Minibinder design against RecX

The target is the regulatory protein RecX from Bifidobacteriaceae.

Target sequence: MISVENFLRSHKPVNSSSGNKKSIKQVDTSKANDFDSCKEAALRILDYAARSSYDLKNRLLIKGYEENTVDTVVNRLEELHLIDDKRYIQTFIQSCASRMLGEHATRVELQRKGIPLTVSSPLLQEARENGVFEEAAWQLGRKVASRTRNLDLLVRKRRFFSAGARKGHDLSVIKEIYEELFTNNEE

Starting binder sequence: SLEEKVEEFEKLLEENPLFGFFYDELIKNGASEEEALSIAIRFAEIDDEESDEEEVEEVDREFKKFFEN

A model of the two together, with the target as the first chain:
């Protein structure tokens, strides 16, 4: 059989693949406005992983909680410092930099997390001014230089610029590092 | 098609303008517009660490071809 999900179009959103599907349990309508019910759900979500307020709100709305109740709960959790979007984004940026990602790639990943540009852009600018992305680019450069040391310079250039592009680094930063690590005769 | 390649390359440029470096250098060194697009997109598709070594080496040879003369 082409799994049971394919021949059942009776036509409700049933978990059609075996194994890893999860049903999203809807909250009872009598609890959709209940602060304590919503707060308990929020705390369980946060116990699993750190979240931005945007992700947490979306998860609570999907569960069926009313928007005003969700907003009140999330605001309270921010007051208690159980959610801190600035710290979440700063930690996320550092995580991207540890993977040698540049500013362009980091911006894309923050957008995929549902964080508005108005919120993320100042923090990305702060990280840029603090040298976070430049340091990540230098780490990438040292890695590529080591891996390509036996290759001719044109190949090393192609490989470094390709890696820099794929990791989301600025051209000006990649050019500077290329000149210092690949063309400098001091080594 | 050419039109599809133009659209694909424009998306790459929106994500990182650095992909334009390859196109510009290829044009400077005599590639046609269609050639430069095809090669620049291929550079973006190749992951030097994970792609087949023969494909990576072919891309290296293609790059060198335009810059040795």
């Amino acid at each position: 059989m082409i799994s049971v999900e394919n021949f059942l179009r009776s036509h409700k959103p049933v978990n059609s693949s075996s194994g890893n599907k999860k049903s999203i349990k809807q909250v009872d309508t009598s609890k959709a406005n209940d602060f304590d019910s919503c707060k308990e759900a929020a705390l369980r979500i946060l116990d699993y992983a750190a979240r931005s307020s945007y992700d947490l709100k979306n998860r609570l709305l999907i569960k069926g909680y009313e928007e005003n109740t969700v907003d009140t709960v999330v605001n309270r959790l921010e007051e208690l410092h159980l959610i801190d979007d600035k710290r979440y984004i700063q930690t996320f940026i550092q995580s991207c930099a540890s993977r040698m990602l540049g500013e362009h790639a980091t911006r894309v990943e923050l957008q995929r997390k549902g964080i508005p540009l108005t919120v993320s852009s100042p923090l990305l600018q702060e990280a840029r001014e603090n040298g976070v992305f430049e340091e990540a680019a230098w780490q990438l450069g040292r890695k590529v230089a080591s891996r390509t040391r036996n290759l001719d310079l044109l190949v090393r250039k192609r490989r470094f610029f390709s890696a820099g592009a794929r990791k989301g680094h600025d051209l000006s930063v990649i050019k500077e590092i290329y000149e210092e690590l690949f063309t400098n005769n001091e080594e | 098609s050419l039109e599809e390649k133009v659209e694909e390359f424009e998306k790459l440029l929106e994500e990182n303008p650095l992909f334009g470096f390859f196109y510009d250098e290829l044009i400077k060194n005599g590639a046609s517009e269609e050639e430069a697009l095809s090669i620049a997109i291929r550079f973006a598709e190749i992951d030097d660490e994970e792609s087949d070594e023969e494909e990576v080496e072919e891309v290296d040879r293609e790059f060198k071809k335009f810059f040795e003369n």

All structures and binding effects here are computed predictions, not experimental findings.

1. It would seem that F21G+I46L leaves predicted affinity far lower. In the parent, binder Phe21 in helix 2 rests against target Phe161 and Leu171, while loop residue Ile46 only grazes target Arg166. The candidate has no reliable pose. Glycine removes the ring and tends to destabilize helices, making it the likelier cause, though neither mutation is isolated.

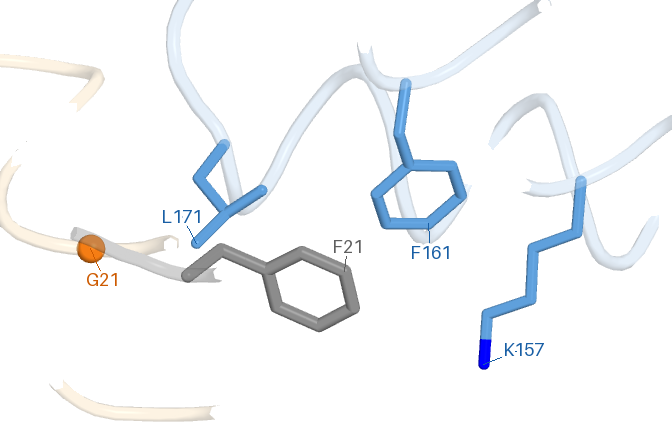
F21G beside target Lys157, Phe161 and Leu171, with the old side chain in gray, the new in orange and target residues in blue. Here and below, any dashes link polar atoms that lie close in one sampled model; the discussion ignores those that don't recur across predictions.

2. N16Q likely makes the binder tighter than the parent. Binder loop residue Asn16 lies against target His104 and Gly168 and hydrogen-bonds to the backbone of Ala165 and His169. The longer glutamine bonds to the target's Arg166 backbone instead, and binder Phe22 gains contact with target Arg158. This exchange does not obviously explain the gain. The candidate becomes the parent.

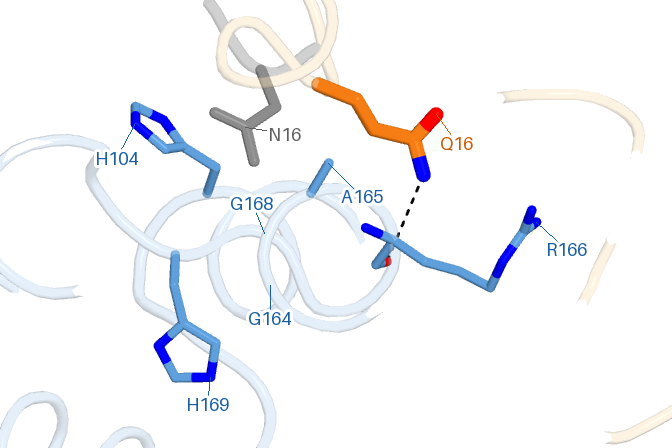
N16Q with target His104, Gly164, Ala165, Arg166, Gly168 and His169.

3. Here's what E45Y does in the model: it lowers affinity. Either side chain at this helix 3 position merely brushes target Arg166. Binder Gln16 switches its backbone partner from target Arg166 to His169, and binder Phe22 and Phe43 lose target Arg158, so the cost may be indirect. The parent stays.

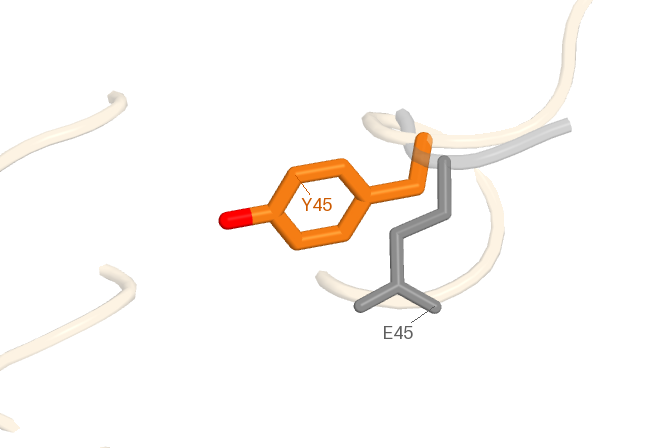
E45Y, with no target residue near enough to draw.

4. Following K11E+E15Y+I46Y, the complex shows sharply impaired predicted binding. In binder helix 1, position 11 has no lasting target contact either way, and Tyr15 touches only target Val108, as glutamate did. Binder position 46 loses its backbone hydrogen bond to target Arg166, while binder Leu18 and Phe22 lose target Ile174 and Arg158. The added rings apparently find nothing new, and the candidate is dropped.

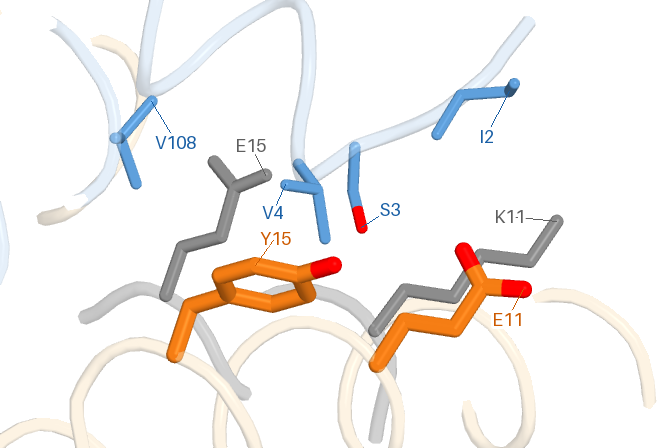
E15Y and K11E with target Ile2, Ser3, Val4 and Val108.

5. It would seem that E15Y+Q16N+I46Y leaves predicted affinity higher. The pose shifts, and binder Tyr15 settles among target Phe7, Leu8, His104, Ala105, Val108 and Arg166. It hydrogen-bonds to the target backbone at Arg166 and Gly168, and through its own backbone to His104. Binder Asn16 recovers its original contacts, and Tyr46 keeps the backbone bond to target Arg166. Candidate 4 has the same tyrosines, so their benefit seems to depend on having Asn16, Lys11 or both in the binder. This becomes the parent.

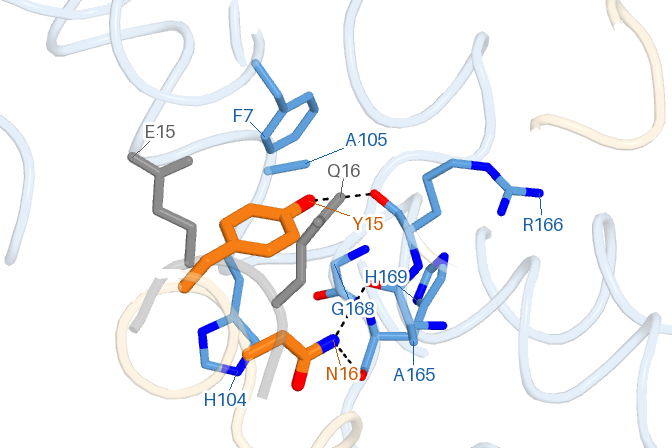
E15Y and Q16N with target Phe7, His104, Ala105, Ala165, Arg166, Gly168 and His169.

6. F21Q likely makes the binder looser than the parent. Binder Phe21 covers target Phe161, Leu171 and Lys175, whereas glutamine keeps only Leu171. A polar amide is probably a poor substitute for a ring on this largely nonpolar patch, even with a new salt bridge from binder Glu25 to target Lys157. Phenylalanine is retained.

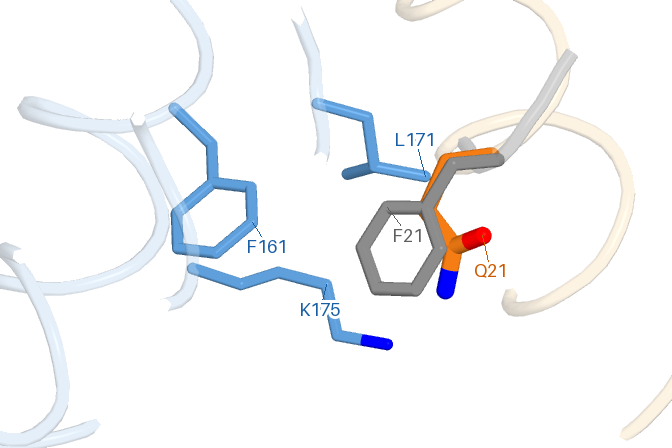
F21Q with target Phe161, Leu171 and Lys175.

7. Here's what Y15D+N16D+Y46R is predicted to do: it lowers affinity greatly. No dependable pose emerges. Aspartate lacks binder Tyr15's ring and cannot donate hydrogen bonds to the target backbone as Asn16 does, while arginine at 46 would bring positive charge near target Arg166. Any of these could contribute, and none is kept.

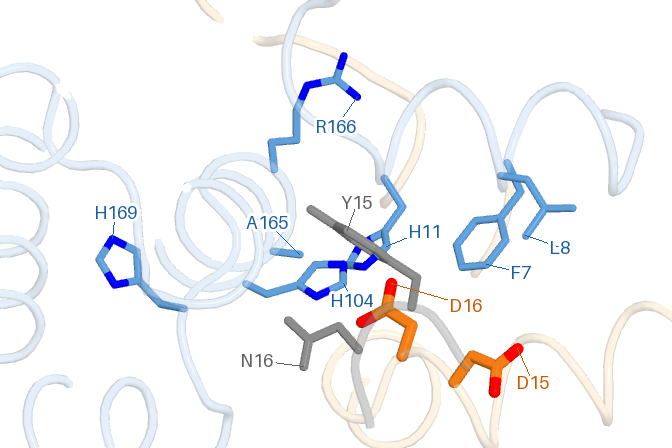
Y15D and N16D with target Phe7, Leu8, His11, His104, Ala165, Arg166 and His169.

8. Following F63Y+F67M, the complex shows improved predicted binding. In binder helix 4, Tyr63 keeps phenylalanine's contact with target Arg158 but gives up Leu154, which flexible, nonpolar Met67 still covers. Binder Glu68 now also touches target Leu154, Glu49 lies against target Arg147, and Glu25 pairs with target Lys157. The helix may seat better, but the credit cannot be divided between the mutations. Both enter the parent.

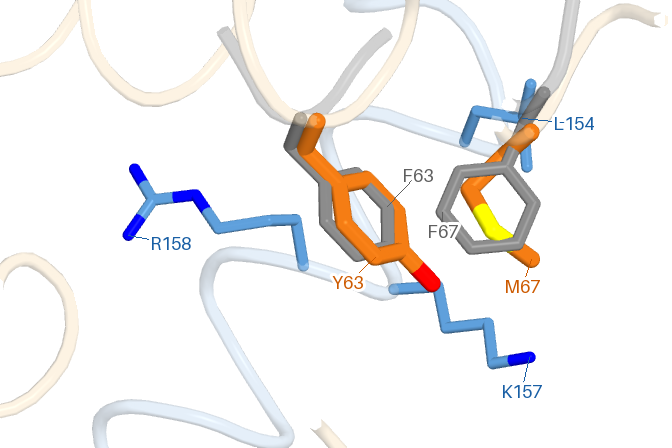
F63Y and F67M with target Leu154, Lys157 and Arg158.

9. It would seem that L12K+D60N leaves predicted affinity much lower. Binder Leu12 in helix 1 contacts target Val4, and Asp60 in helix 4 touches target Val155 and forms salt bridges with Arg158 and Arg159. The candidate cannot be placed with confidence. Charging a nonpolar contact and neutralizing an arginine partner are both plausible causes. The parent stands.

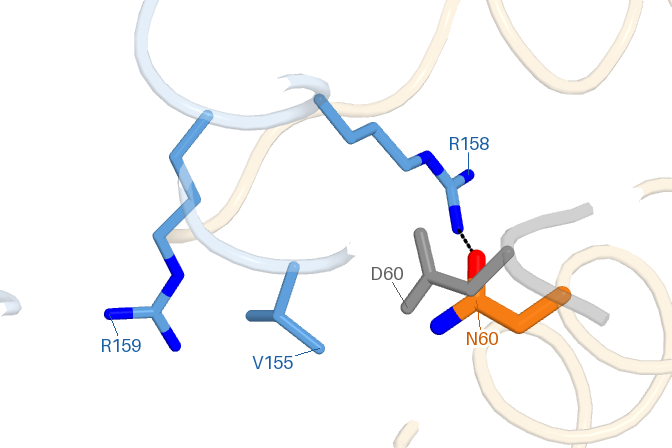
D60N with target Val155, Arg158 and Arg159.

10. Y15F+F19I+K64R likely makes the binder far looser than the parent. Without the hydroxyl, binder Phe15 makes no bonds to the target's Arg166 and Gly168 backbone, keeping only Val108 and its backbone bond to His104. Binder Ile19 in helix 2 largely loses target Ala165, and Arg64 in helix 4 keeps the salt bridge to target Asp152 but loses Val155. The hydroxyl may matter, though it is not tested alone. The set is discarded.

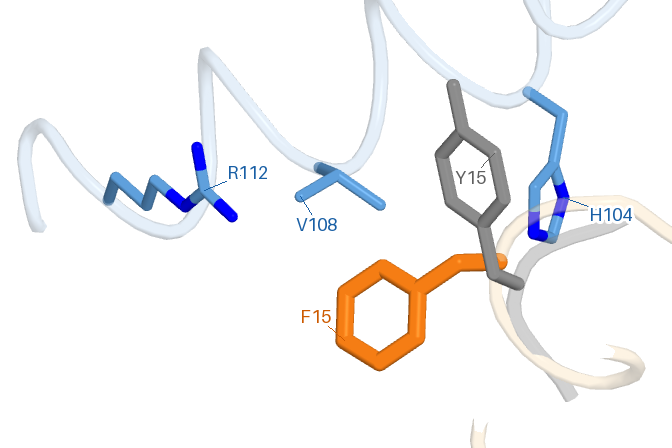
Y15F with target His104, Val108 and Arg112, the old binder overlaid on the new pose.

11. Here's what F43L does in the model: it keeps affinity about the same. Leucine in binder helix 3 still meets target Arg158, but the Ser162 contact and the backbone bond to Arg166 disappear. Binder Phe19 picks up target Arg166, perhaps compensating. A ring seems dispensable here, but the parent keeps Phe43.

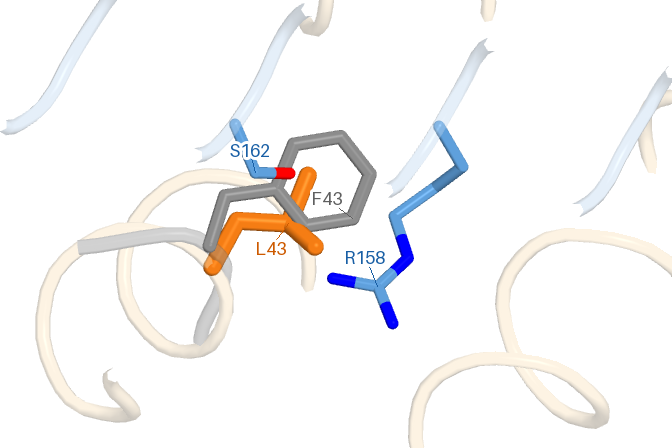
F43L with target Arg158 and Ser162.

12. Following Y15E+Y46I+V56I, the complex shows impaired predicted binding. Binder Glu15 retains only the backbone bond to target His104. Binder position 46 bonds to target Arg166 through its backbone with either residue, and position 56 in helix 4 remains at the fringe of target Arg158 and Arg159. The lost Tyr15 contacts are the most plausible explanation. The parent is unchanged.

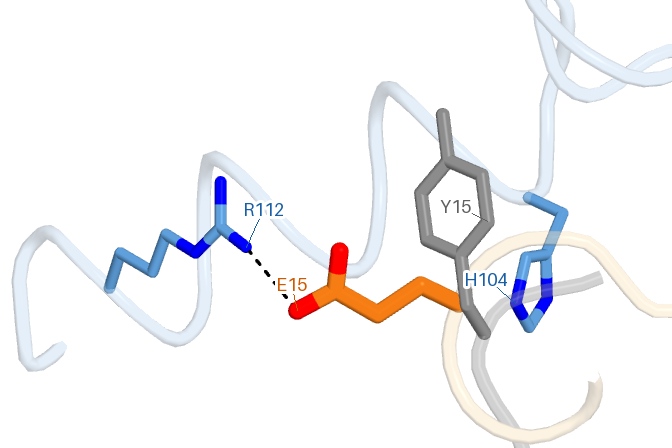
Y15E with target His104 and Arg112, the old binder overlaid on the new pose.

13. It would seem that Y15H+V59E+K64R leaves predicted affinity far lower. The model finds no trustworthy pose. Histidine is shorter than binder Tyr15 and may not reach the same backbone partners. In helix 4, glutamate puts charge where Val59 lay against target Arg158, and arginine enlarges the partner of target Asp152. The effects cannot be separated, and all are dropped.

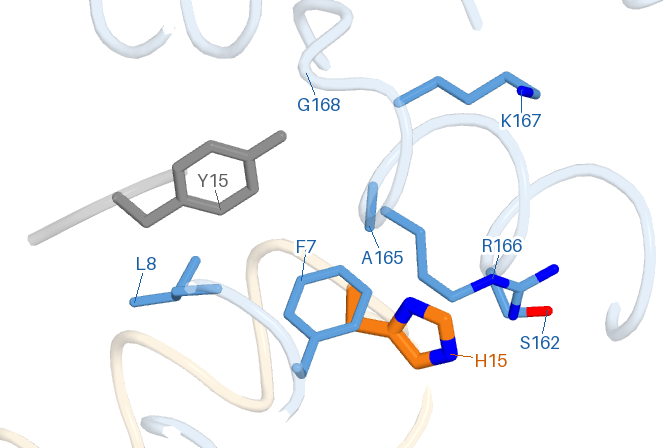
Y15H with target Phe7, Leu8, Ser162, Ala165, Arg166, Lys167 and Gly168, the candidate overlaid on the parent's pose.

14. E57D likely makes the binder neither tighter nor looser than the parent. In binder helix 4, Glu57 hardly reaches target Arg159, while aspartate forms a salt bridge with it. However, binder Glu53 loses its own bridge to that arginine, and Tyr15 loses its backbone bond to target His104. One acid seems simply to replace another, and the mutation is not adopted.

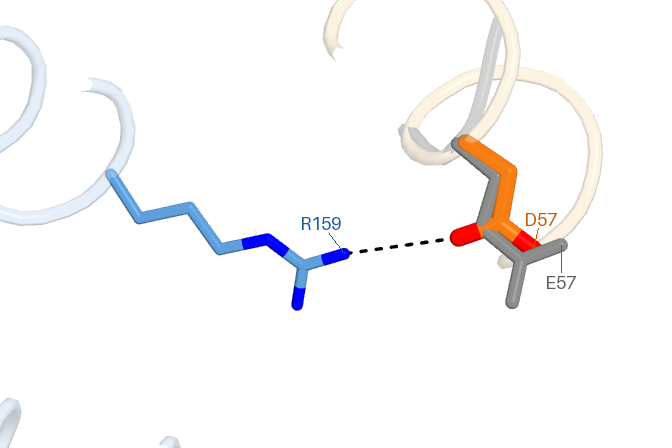
E57D with target Arg159, the old binder overlaid on the new pose.

15. Here's what F19L+D48V is predicted to do: it lowers affinity sharply. Binder Leu19 still contacts target Ala165. In the binder loop, Asp48 pairs with target Arg158 and lies against Arg159, whereas valine holds neither. The pose shifts, and binder Tyr15 loses target His104 and its bond to the Arg166 backbone. Removing an acid from this basic patch is the likelier cause. Neither mutation is kept.

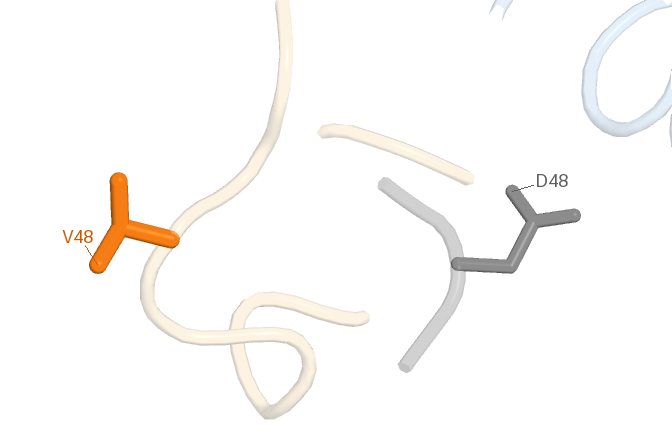
D48V, with the old binder overlaid on the new pose and no target residue near enough to draw.

16. Following Y15I+Y63F, the complex shows greatly impaired predicted binding. Binder Ile15 only skims target His104, losing tyrosine's packing and hydrogen bonds. Binder Phe63 still meets target Arg158, although binder Glu25 and Glu49 lose contacts with target Lys157 and Arg147. Earlier parents tolerate Phe63, which points toward the short, branched isoleucine. The parent remains.

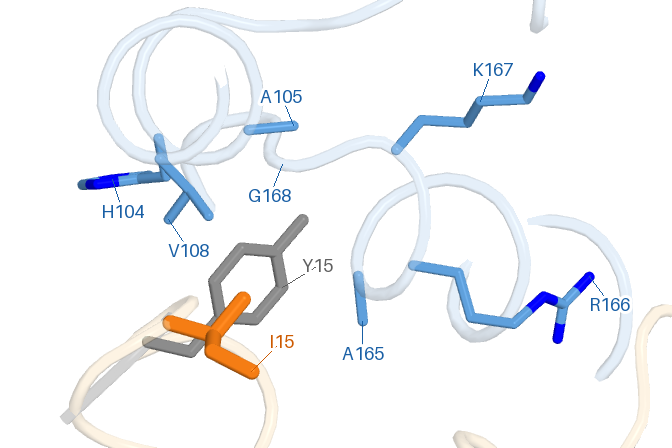
Y15I with target His104, Ala105, Val108, Ala165, Arg166, Lys167 and Gly168.

17. It would seem that L12D+N16V+F21W leaves predicted affinity much lower. No convincing pose results. Aspartate puts charge where binder Leu12 meets target Val4, valine lacks binder Asn16's hydrogen-bonding amide, and tryptophan may be too bulky beside target Phe161 and Leu171. The cause is unresolved, and the candidate is set aside.

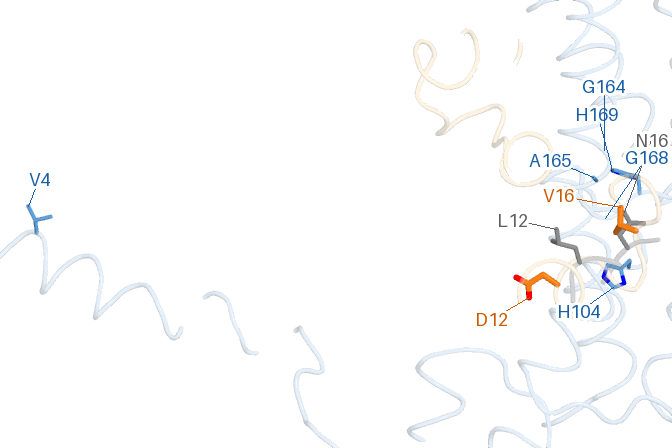
N16V and L12D with target Val4, His104, Gly164, Ala165, Gly168 and His169.

18. E68Q likely leaves the binder about as tight as the parent. Glutamine at the end of binder helix 4 removes a like charge near target Asp152 but mostly lets go of target Leu154. These effects may cancel, or both may be minor. The parent keeps Glu68.

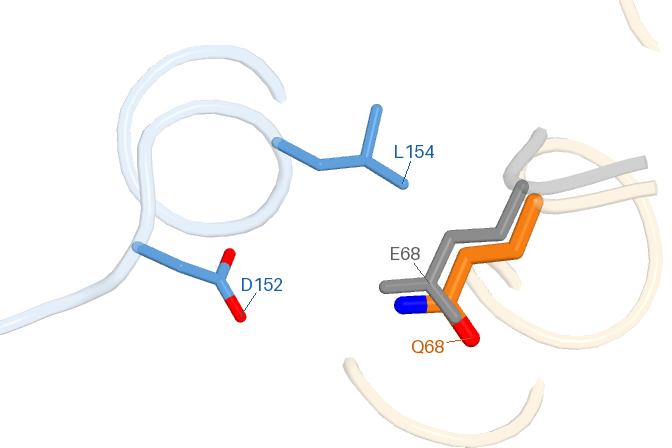
E68Q with target Asp152 and Leu154.

The best design is candidate 8, which carries E15Y+I46Y+F63Y+F67M relative to the start and is predicted to bind far better, with a confidently modelled interface.

Final binder sequence: SLEEKVEEFEKLLEYNPLFGFFYDELIKNGASEEEALSIAIRFAEYDDEESDEEEVEEVDREYKKFMEN

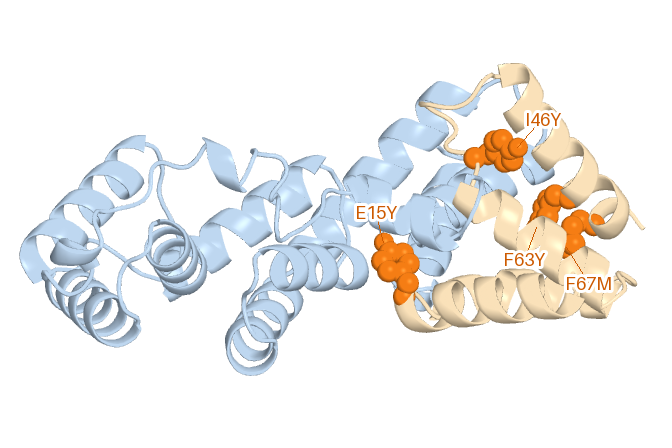
The final complex, with the target in pale blue, the binder in pale orange and side chains that differ from the start as orange spheres.

The predictions favor tyrosine at binder position 15, with its ring among target Leu8, His104, Ala105 and Val108 and its hydroxyl reaching the backbone at Arg166 and Gly168. Every candidate replacing it fares worse, though always alongside other mutations. It is favored together with binder Asn16, although glutamine does better at 16 in the starting design.

They also favor nonpolar binder side chains: Leu12 against target Val4, and Leu18, Phe19, Phe21 and Phe22 over the target surface around Phe161, Ala165 and Leu171. Binder Tyr63 and Met67 are favored as a pair against target Arg158 and Leu154. Acids at binder positions 47, 48, 49 and 60 complement target Lys143, Arg147, Arg158, Arg159 and Arg166, while binder Lys64 pairs with target Asp152.

The models argue against losing the ring at binder position 21 or placing tyrosine at 45 and, less directly, against charging position 12 or neutralizing 48 or 60. Conservative changes at binder positions 43, 57 and 68 make little predicted difference.